Substitutions in an antibody Fv against RNA-free ribonuclease P

The target is RNA-free ribonuclease P from Hyperthermus butylicus: MAEARLQRLLRVYVLDTSALTDTRLRSLLGSGSLDEAVRRFAELIASVRIAYGVEVYMPPTVYEEARRFLLSNGVTVQSFEALAAWITIKPPTRHEIRIPASIVRDYVEEVRARLARGLRVAEEHVRRAFEAGGLYAAETASREARREKLGAIIRGLRERYREATRHGMLDSVEDLDAVLLALEVRGVLVSNDEGVRRFAEALGVISIDPPKFISVLQGLLRHSKTGGVAREEAHSTS

The starting Fv, numbered sequentially along each chain, is: VH: EVQLLESGGGLVQPGGSLRLSCAASGFTFSDYAMSWVRQAPGKGLEWVSAISGSGGYTYYADSVKGRFTISRDNSKNTLYLQMNSLRAEDTAVYYCARHGEYVSDYYFDYWGQGTLVTVSS VL: NFMLTQPHSVSESPGKTVTISCTRSSGDIASNYVQWYQQRPGSSPTTVIYEDNQRPSGVPDRFSGSIDSSSNSASLTISGLKTEDEADYYCQSYDYSDLVVFGGGTKLTVL

In silico complex, binder last:
């Protein structure tokens, strides 16, 4: 028989906001509503905590973001509090965490590249606005038509600027806190955000997406209930 | 004088592996992002992969993702491409290309001479 | 994803002017820089135009690049055509999801 496949290091998980807002949550937990899915998620986390000592963490910044999202989308306070009771809310100890200088340098290089891309998007939209202004002056377009055209150009600029500068990048302090906490507690990061996972993995933090997280936890409970040959090895953290 | 010299090409069977190298000289290697670009016989150019100056960020074309790994050793001024699970459609001349400084993410200002990879039974 | 479409071949007499088109299938051609590469038979590519219309040092000023937003295309223009200009020409661009795309290539024949 192969050795026990679950390592002791896989007893600690850190959630980012995407782990609670993933649109697949309802289907993965067999639920007709988001409120029911949250209750079933709470039951799942509670069960693995009790049976195996699996710990689930979340930074306060992620907690507040997830709370606002879930309550705004029809989750009751009671269901959210039932979930929160099984999650440890802990800020990363930011002043004690160390990150290799090469990782910081790579991040700075990526920010510079994305700022340059954003500038090119802005320059193109300035050119479009200049050309549109010339056409409307020659065609005697109404002031309302000119304002509508300018508005469309500005909306296009904002959309493409956001795409050029933020796609696939770690760009919020909430996401950074999740990564830092996972590094500090030596936990597995649960996220569907590619930029967050890429940054975490560069720091040596193992990451999985929310569907895989749910599948892992469900698999642990199936083995517990069957009483099969599956083994759970004790795991200490400090 | 900027120089890029690829090596490691050859004949390999489908499913096999090969590692390409690109020796760089004439510039500060760690300041420049690098790419691999390939060209199948009688066909056009196809971008394969890119790596940041420090090696911290890597990018792959969908056709090679999961099978190829780009890396670099800045202490040796060398770019690498590890190719696994090779297929007949990977048969090509592989070029090492340097990205232009700061002005474009994907302007390739210098190219090597290429190394031929043939995937055939 | 997007594609860059070039004519398969173009031909022209020495001394004349040729224009090679490069049409982008989706997304705005002007939002990302276009490069042009020359490849002579048996040789590696070399850059003749970068950032839409810039020439590297050593490239003659008879090579020029332009962008036409109305047709969503880029063009490489070679004036005063010489027999040494006979080569394959590739346009290239990218998007902000780190997708890098070459055109299919245009064989220029100088008759």
């Amino acid at each position: 028989m192969a050795e026990a496949r679950l390592q002791r290091l896989l007893r600690v998980y850190v959630l980012d906001t995407s782990a609670l807002t993933d649109t697949r949550l309802r289907s993965l937990l067999g639920s007709g509503s988001l409120d029911e899915a949250v209750r079933r998620f709470a039951e799942l986390i509670a069960s693995v905590r009790i049976a195996y000592g699996v710990e689930v963490y979340m930074p306060p910044t992620v907690y507040e973001e997830a709370r606002r999202f879930l309550l705004s989308n029809g989750v009751t306070v009671q269901s959210f509090e039932a979930l929160a009771a099984w999650i440890t809310i802990k800020p990363p100890t930011r002043h004690e965490i160390r990150i290799p200088a090469s990782i910081v340098r790579d991040y700075v290089e990526e920010v510079r590249a994305r700022l340059a891309r954003g500038l090119r998007v802005a320059e193109e939209h300035v050119r479009r606005a200049f050309e549109a202004g010339g056409l409307y002056a020659a065609e005697t377009a109404s002031r309302e038509a000119r304002r509508e055209k300018l508005g469309a150009i500005i909306r296009g600029l904002r959309e493409r600027y956001r795409e050029a500068t933020r796609h696939g990048m770690l760009d919020s302090v909430e996401d950074l806190d999740a990564v830092l906490l996972a590094l500090e507690v030596r936990g597995v990061l649960v996220s569907n955000d590619e930029g967050v996972r890429r940054f975490a993995e560069a720091l040596g933090v193992i990451s999985i997406d929310p569907p895989k997280f749910i599948s892992v936890l469900q698999g642990l409970l199936r083995h517990s209930k069957t009483g099969g040959v599956a083994r759970e090895e004790a795991h200490s953290t400090s | 004088e900027v120089q890029l010299l690829e090596s490691g090409g050859g004949l390999v069977q489908p499913g096999g592996s090969l590692r390409l190298s690109c020796a760089a000289s004439g510039f500060t290697f760690s300041d420049y992002a690098m790419s691999w670009v390939r060209q199948a016989p009688g066909k056009g150019l196809e971008w394969v992969s890119a790596i940041s100056g420090s090696g911290g960020y890597t990018y792959y074309a969908d056709s090679v993702k999961g099978r190829f790994t780009i890396s670099r050793d800045n202490s040796k001024n060398t770019l690498y491409l590890q190719m696994n699970s090779l297929r007949a459609e990977d048969t090509a001349v592989y070029y090492c290309a340097r990205h232009g400084e700061y002005v474009s993410d994907y302007y390739f200002d210098y190219w090597g001479q290429g190394t031929l990879v043939t995937v055939s039974s | 994803n997007f594609m860059l479409t070039q004519p398969h071949s173009v031909s022209e007499s020495p001394g004349k002017t040729v224009t090679i088109s490069c049409t982008r299938s989706s997304g705005d051609i002007a939002s990302n820089y276009v490069q042009w590469y020359q490849q002579r038979p048996g040789s590696s590519p070399t850059t003749v135009i970068y950032e839409d219309n810039q020439r590297p040092s050593g490239v003659p000023d008879r090579f020029s690049g332009s962008i036409d937003s109305s047709s969503n295309s880029a063009s490489l223009t070679i004036s005063g055509l010489k027999t040494e200009d006979e080569a394959d020409y590739y346009c290239q661009s990218y998007d902000y999801s780190d997708l890098v795309v070459f055109g299919g290539g245009t064989k220029l024949t100088v008759l």

All structures and outcomes here come from computational prediction, and none from measurement.

Design 1 makes three light-chain substitutions, L:D28S, L:N53D and L:D98N (H: and L: mark the binder's heavy and light chains, and target residues have no prefix). The set is computed to be neutral. It removes two negative charges and adds one, but neither this variant nor the start can be placed reliably on the target, so there are no contacts to compare. The start remains the working design.

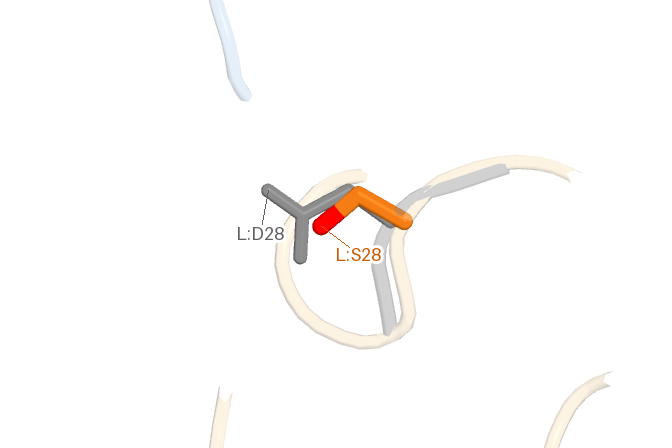
L:D28S is shown with the old binder laid onto the new pose, the old side chain gray and the new one orange; target residues, blue elsewhere, are too distant to draw. Here and below, any dashes link polar atoms that lie close in one sampled model; the text follows the consensus of the predictions, so the two can differ.

Design 2 tries H:Y57F in CDR-H2 and is computed to fare as poorly as the start. Removing the ring's hydroxyl leaves the binding mode unresolved, and the substitution is dropped.

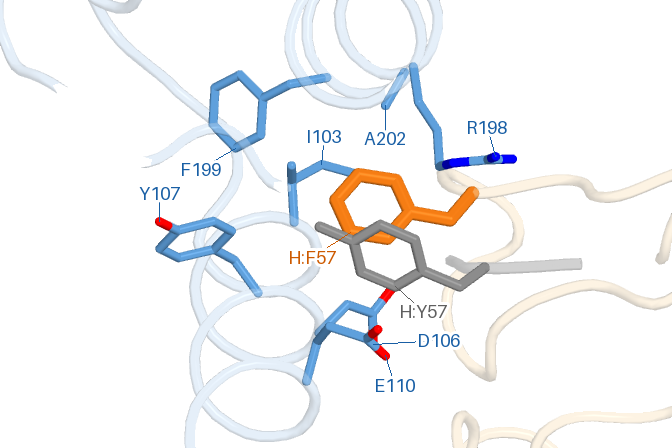
H:Y57F is shown with target I103, D106, Y107, E110, R198, F199 and A202.

In design 3, L:D98E in CDR-L3 makes no computed difference. The acidic side chain grows by one methylene, the Fv still has no dependable position, and the working design stands.

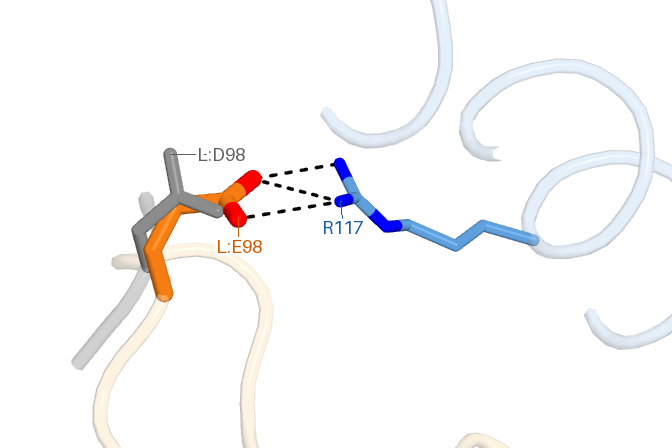
L:D98E is shown with target R117.

Design 4 pairs L:Y33Q with L:Y96K, again with a neutral computed result. Trading two aromatic rings for an amide and a positive charge yields no trustworthy complex, so neither is kept.

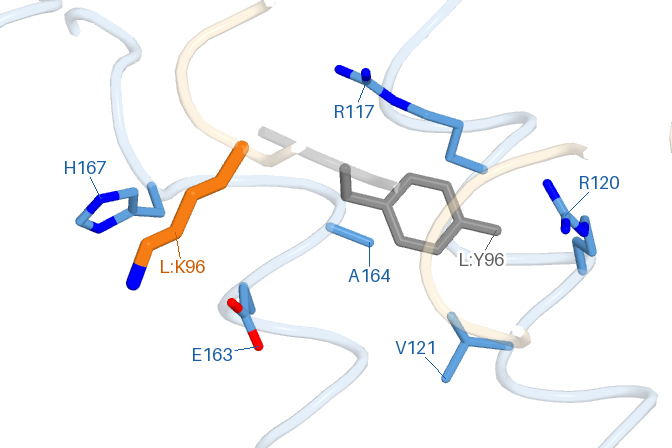
L:Y96K is shown with target R117, R120, V121, E163, A164 and H167.

Design 5 combines L:S31D and L:Y96W, which are computed to be neutral too. An added acid and a larger ring leave the placement uncertain, and the start is still the working design.

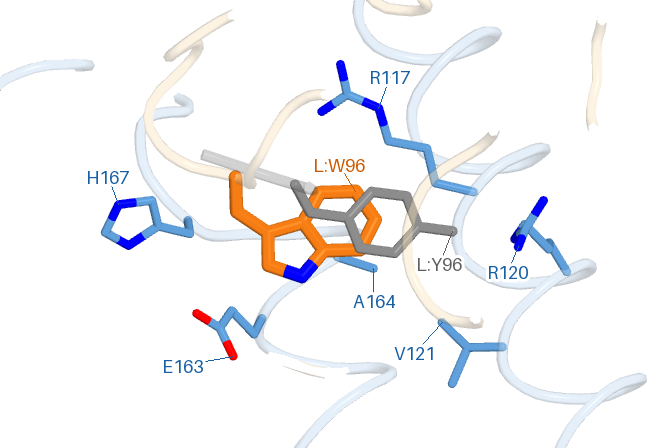
L:Y96W is shown with target R117, R120, V121, E163, A164 and H167.

Design 6 introduces H:S52K and H:Y57W in CDR-H2, and the pair is computed to be strongly favorable. A defined interface now appears. H:K52 lies against target D106 and E110 and forms a salt bridge with E110. These acids sit about one helical turn apart, a natural site for a long, positive side chain. H:W57 rests against I103, D106 and Y107 on that helix and against R198, F199 and A202 on another, a partly hydrophobic surface suited to a broad ring. Charge pairing and burial plausibly both help, but their shares cannot be separated. Both substitutions enter the working design.

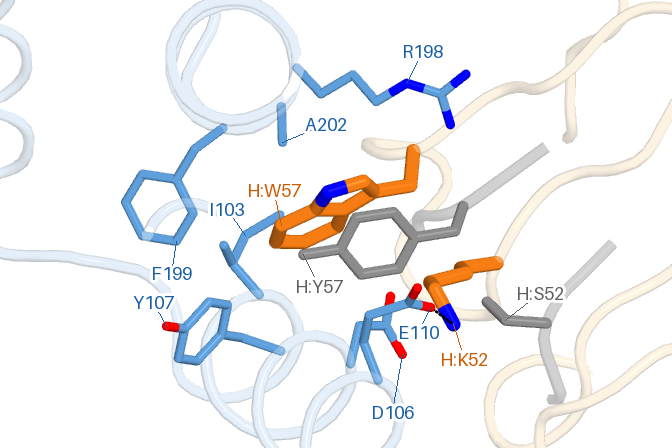
H:Y57W and H:S52K are shown with target I103, D106, Y107, E110, R198, F199 and A202.

Design 7 makes H:S54V, H:Y59Q, H:S104W and H:D105E. Together they are computed to be strongly unfavorable, and the reliable placement disappears. In the working design, H:S54 sits against target S102 and I103 and hydrogen-bonds to D106 through both backbone and side chain. H:Y59 leans on R198, H:S104 grazes E109 and A113, and H:D105 forms a salt bridge with R117.

Valine lacks serine's hydroxyl, glutamine gives up the ring, tryptophan adds considerable bulk, and glutamate shifts the charge outward. Any of these could disturb the fit, and no single one can be blamed. All four are discarded.

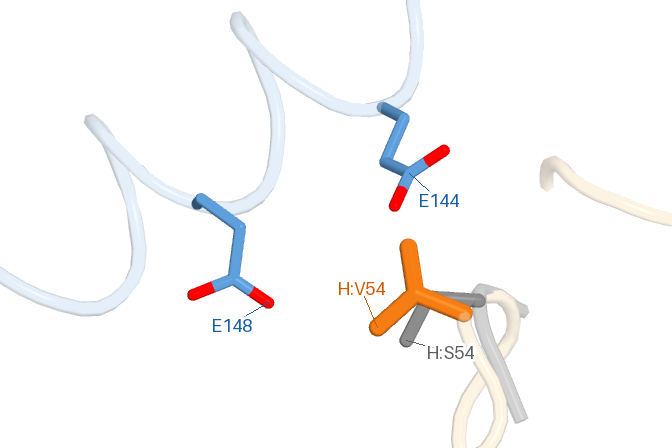
H:S54V is shown with target E144 and E148, the old binder laid onto the new pose.

Design 8 makes H:T58K, H:G100S, H:Y102G, H:S104R and L:S31D, a combination computed to be favorable. The clearest change is in CDR-L1. Where L:S31 hydrogen-bonds to target E124, L:D31 instead contacts V121 and forms a salt bridge with R160. The heavy-chain substitutions do little directly: H:58 only brushes R198 before and after, H:100 has no lasting contact in either form, and H:102 and H:104 lose their faint contacts. Elsewhere, H:V103 gains packing against A113 and L:S97 a hydrogen bond to H167, while H:D31 loses a backbone hydrogen bond to R105 and L:D28 leaves E124.

The new salt bridge is an attractive explanation, but reshaping of CDR-H3 could also matter, and L:S31D brings no gain in design 5, which lacks a settled interface. All five substitutions are carried forward.

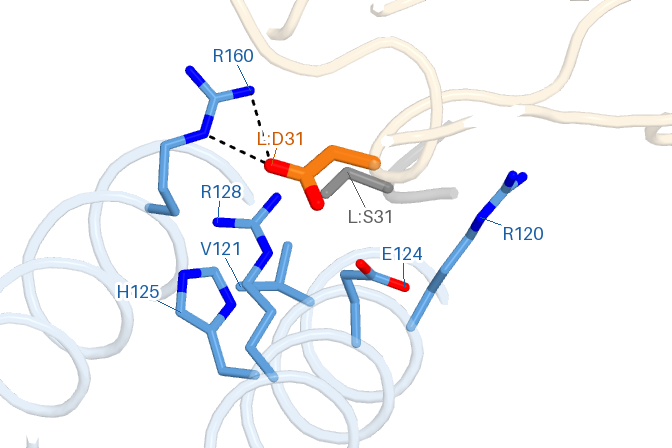
L:S31D is shown with target R120, V121, E124, H125, R128 and R160.

For design 9, with H:W57Y and H:V103I, the computed outcome is about neutral. Tyrosine keeps the tryptophan's partners except target I103, which H:S54 also leaves. H:I103 touches R112 and A116 as valine does, but no longer A113. Meanwhile H:Y59 gains a hydrogen bond to E110, and H:D105 settles against R117. Gains and losses may roughly cancel, and the working design is unchanged.

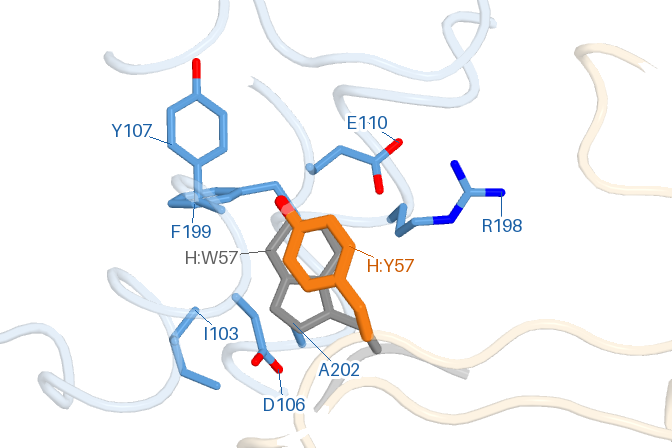
H:W57Y is shown with target I103, D106, Y107, E110, R198, F199 and A202.

Design 10 couples H:W57Y with L:Y96W and is computed to be favorable. H:Y57 gives up target I103 but adds E110, retaining D106, Y107, R198, F199 and A202. L:W96 keeps the tyrosine's contacts with R117, E163 and A164, and its larger ring also reaches the hydrophobic V121. H:Y59 gains a hydrogen bond to E110 and L:D31 a backbone hydrogen bond to R120, while H:S54 loses I103.

It is tempting to credit L:W96 by comparison with design 9, but that design also differs at H:103, so the effect is not isolated. Both substitutions join the working design.

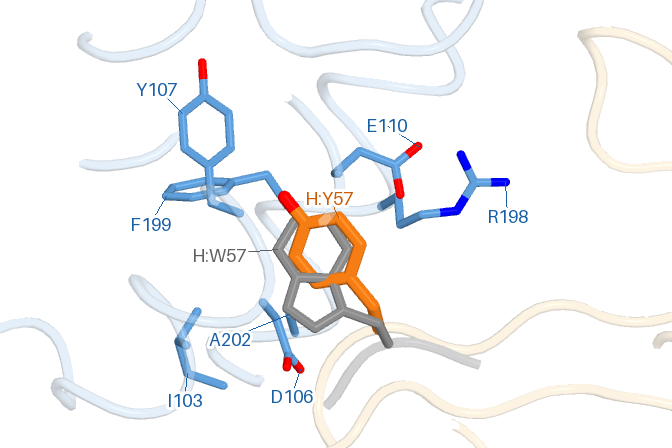
H:W57Y is shown among target I103, D106, Y107, E110, R198, F199 and A202.

Design 11 tests H:V103Y with L:W96Y, and little change is computed. H:V103 touches target E109 and R112 in the working design, whereas the bulkier tyrosine touches only R112. L:Y96 loses V121, and H:Y57 loses E110. These losses carry no clear cost, which cautions against treating every contact as necessary. Neither substitution is adopted.

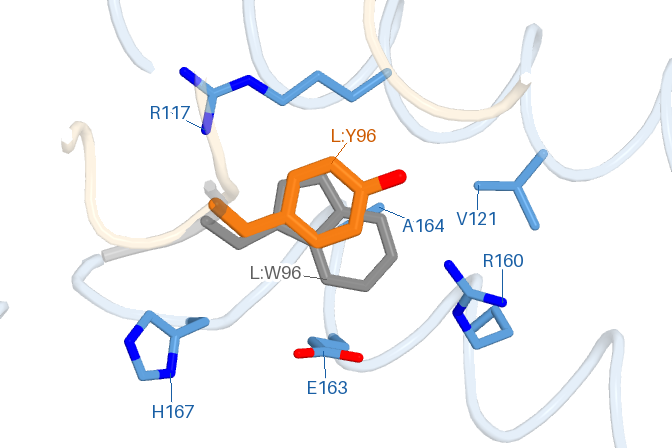
L:W96Y is shown with target R117, V121, R160, E163, A164 and H167.

In design 12, L:W96Y and L:D98E are computed to be roughly neutral. The smaller ring again lets go of target V121. L:E98 behaves like the aspartate, forming salt bridges with R114 and R117 while lying near the similarly charged E110. Either acid seems able to serve the arginines, and neither escapes the possible repulsion. The working design stays.

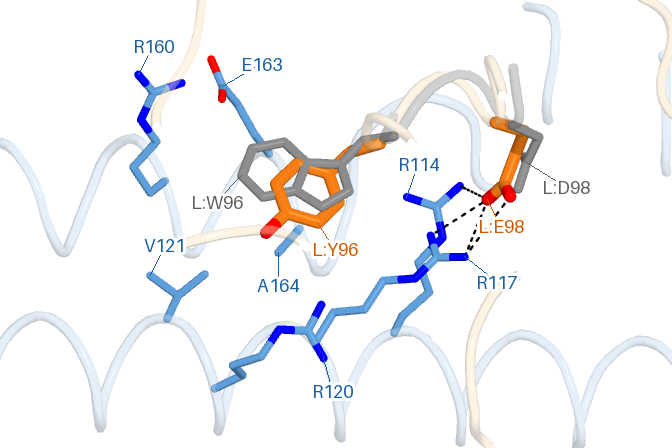
L:W96Y and L:D98E are shown with target R114, R117, R120, V121, R160, E163 and A164.

Design 13 brings together H:A33S, H:G53S and L:W96Y, with an essentially neutral computed result. H:S33 just reaches target E109, where alanine has no stable contact. H:G53 only skims D106 and E109, while H:S53 hydrogen-bonds to R105 and E109. L:Y96 loses V121 but gains a backbone hydrogen bond to R114. The added bonds bring no net benefit, perhaps because polar groups must shed water to form them. The substitutions are set aside.

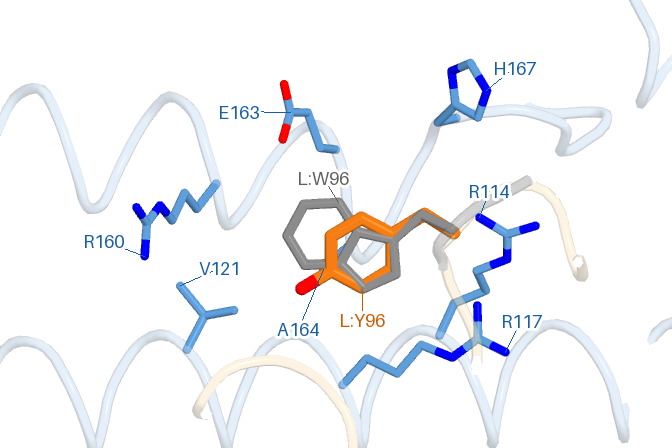
L:W96Y is shown with target R114, R117, V121, R160, E163, A164 and H167.

Design 14 makes the single substitution H:Y59N, which is computed to be probably unfavorable. Tyrosine hydrogen-bonds to target E110 and lies against R198, whereas the shorter asparagine holds no consistent contact. H:Y57 also loses E110, and L:D31 its backbone hydrogen bond to R120. In return, H:D31 gains packing and a backbone hydrogen bond with R105, H:S54 regains I103, and L:D98 is no longer close to E110. These shifts seem insufficient to replace the tyrosine's reach, and H:Y59 is retained.

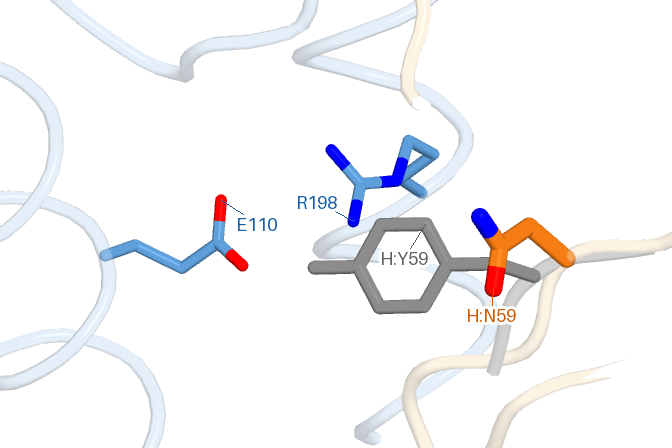
H:Y59N is shown with target E110 and R198.

The best design overall is design 10: VH: EVQLLESGGGLVQPGGSLRLSCAASGFTFSDYAMSWVRQAPGKGLEWVSAIKGSGGYKYYADSVKGRFTISRDNSKNTLYLQMNSLRAEDTAVYYCARHSEGVRDYYFDYWGQGTLVTVSS VL: NFMLTQPHSVSESPGKTVTISCTRSSGDIADNYVQWYQQRPGSSPTTVIYEDNQRPSGVPDRFSGSIDSSSNSASLTISGLKTEDEADYYCQSYDWSDLVVFGGGTKLTVL

It differs from the start by H:S52K, H:T58K, H:G100S, H:Y102G, H:S104R, L:S31D and L:Y96W, with H:57 back at its original tyrosine. It is computed to be far more favorable than the start, although confidence in its interface is only moderate.

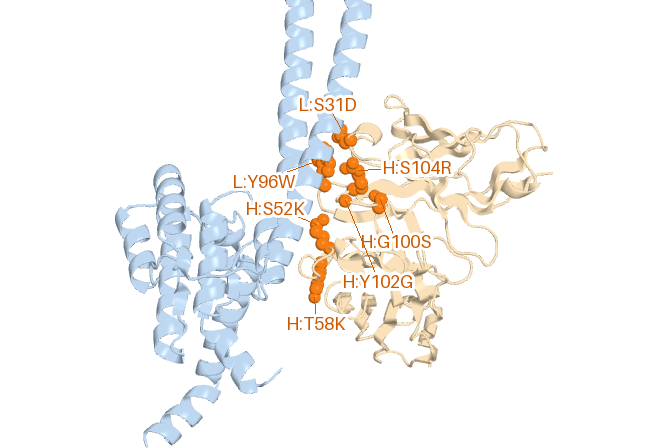
The whole final complex is shown with the target pale blue, the binder pale orange and the side chains that differ from the start as orange spheres.

The predictions favor a binder whose CDR-H2 meets target D106 and E110 with a positive charge and hydrogen-bond donors: lysine at H:52, serine at H:54 and tyrosine at H:59. Beside them, H:57 suits an aromatic ring against Y107, R198, F199 and A202. Tyrosine and tryptophan both serve there once H:K52 is present, which suggests that the lysine matters, though it is never tested alone. L:96 likewise suits a ring against R117, E163 and A164, with no consistent advantage for tryptophan over tyrosine.

Across the rest of the site, the predictions favor acids facing the target's arginines: H:D31 with R105, H:D105 with R117, L:D28 with R128, L:D31 with R160, L:D52 with R120, and either acid at L:98 with R114 and R117. They argue strongly against combining H:S54V, H:Y59Q, H:S104W and H:D105E, and more tentatively against shortening H:Y59 to asparagine. Extra bulk at H:103 and extra hydroxyls at H:33 and H:53 bring no predicted gain in the combinations tried.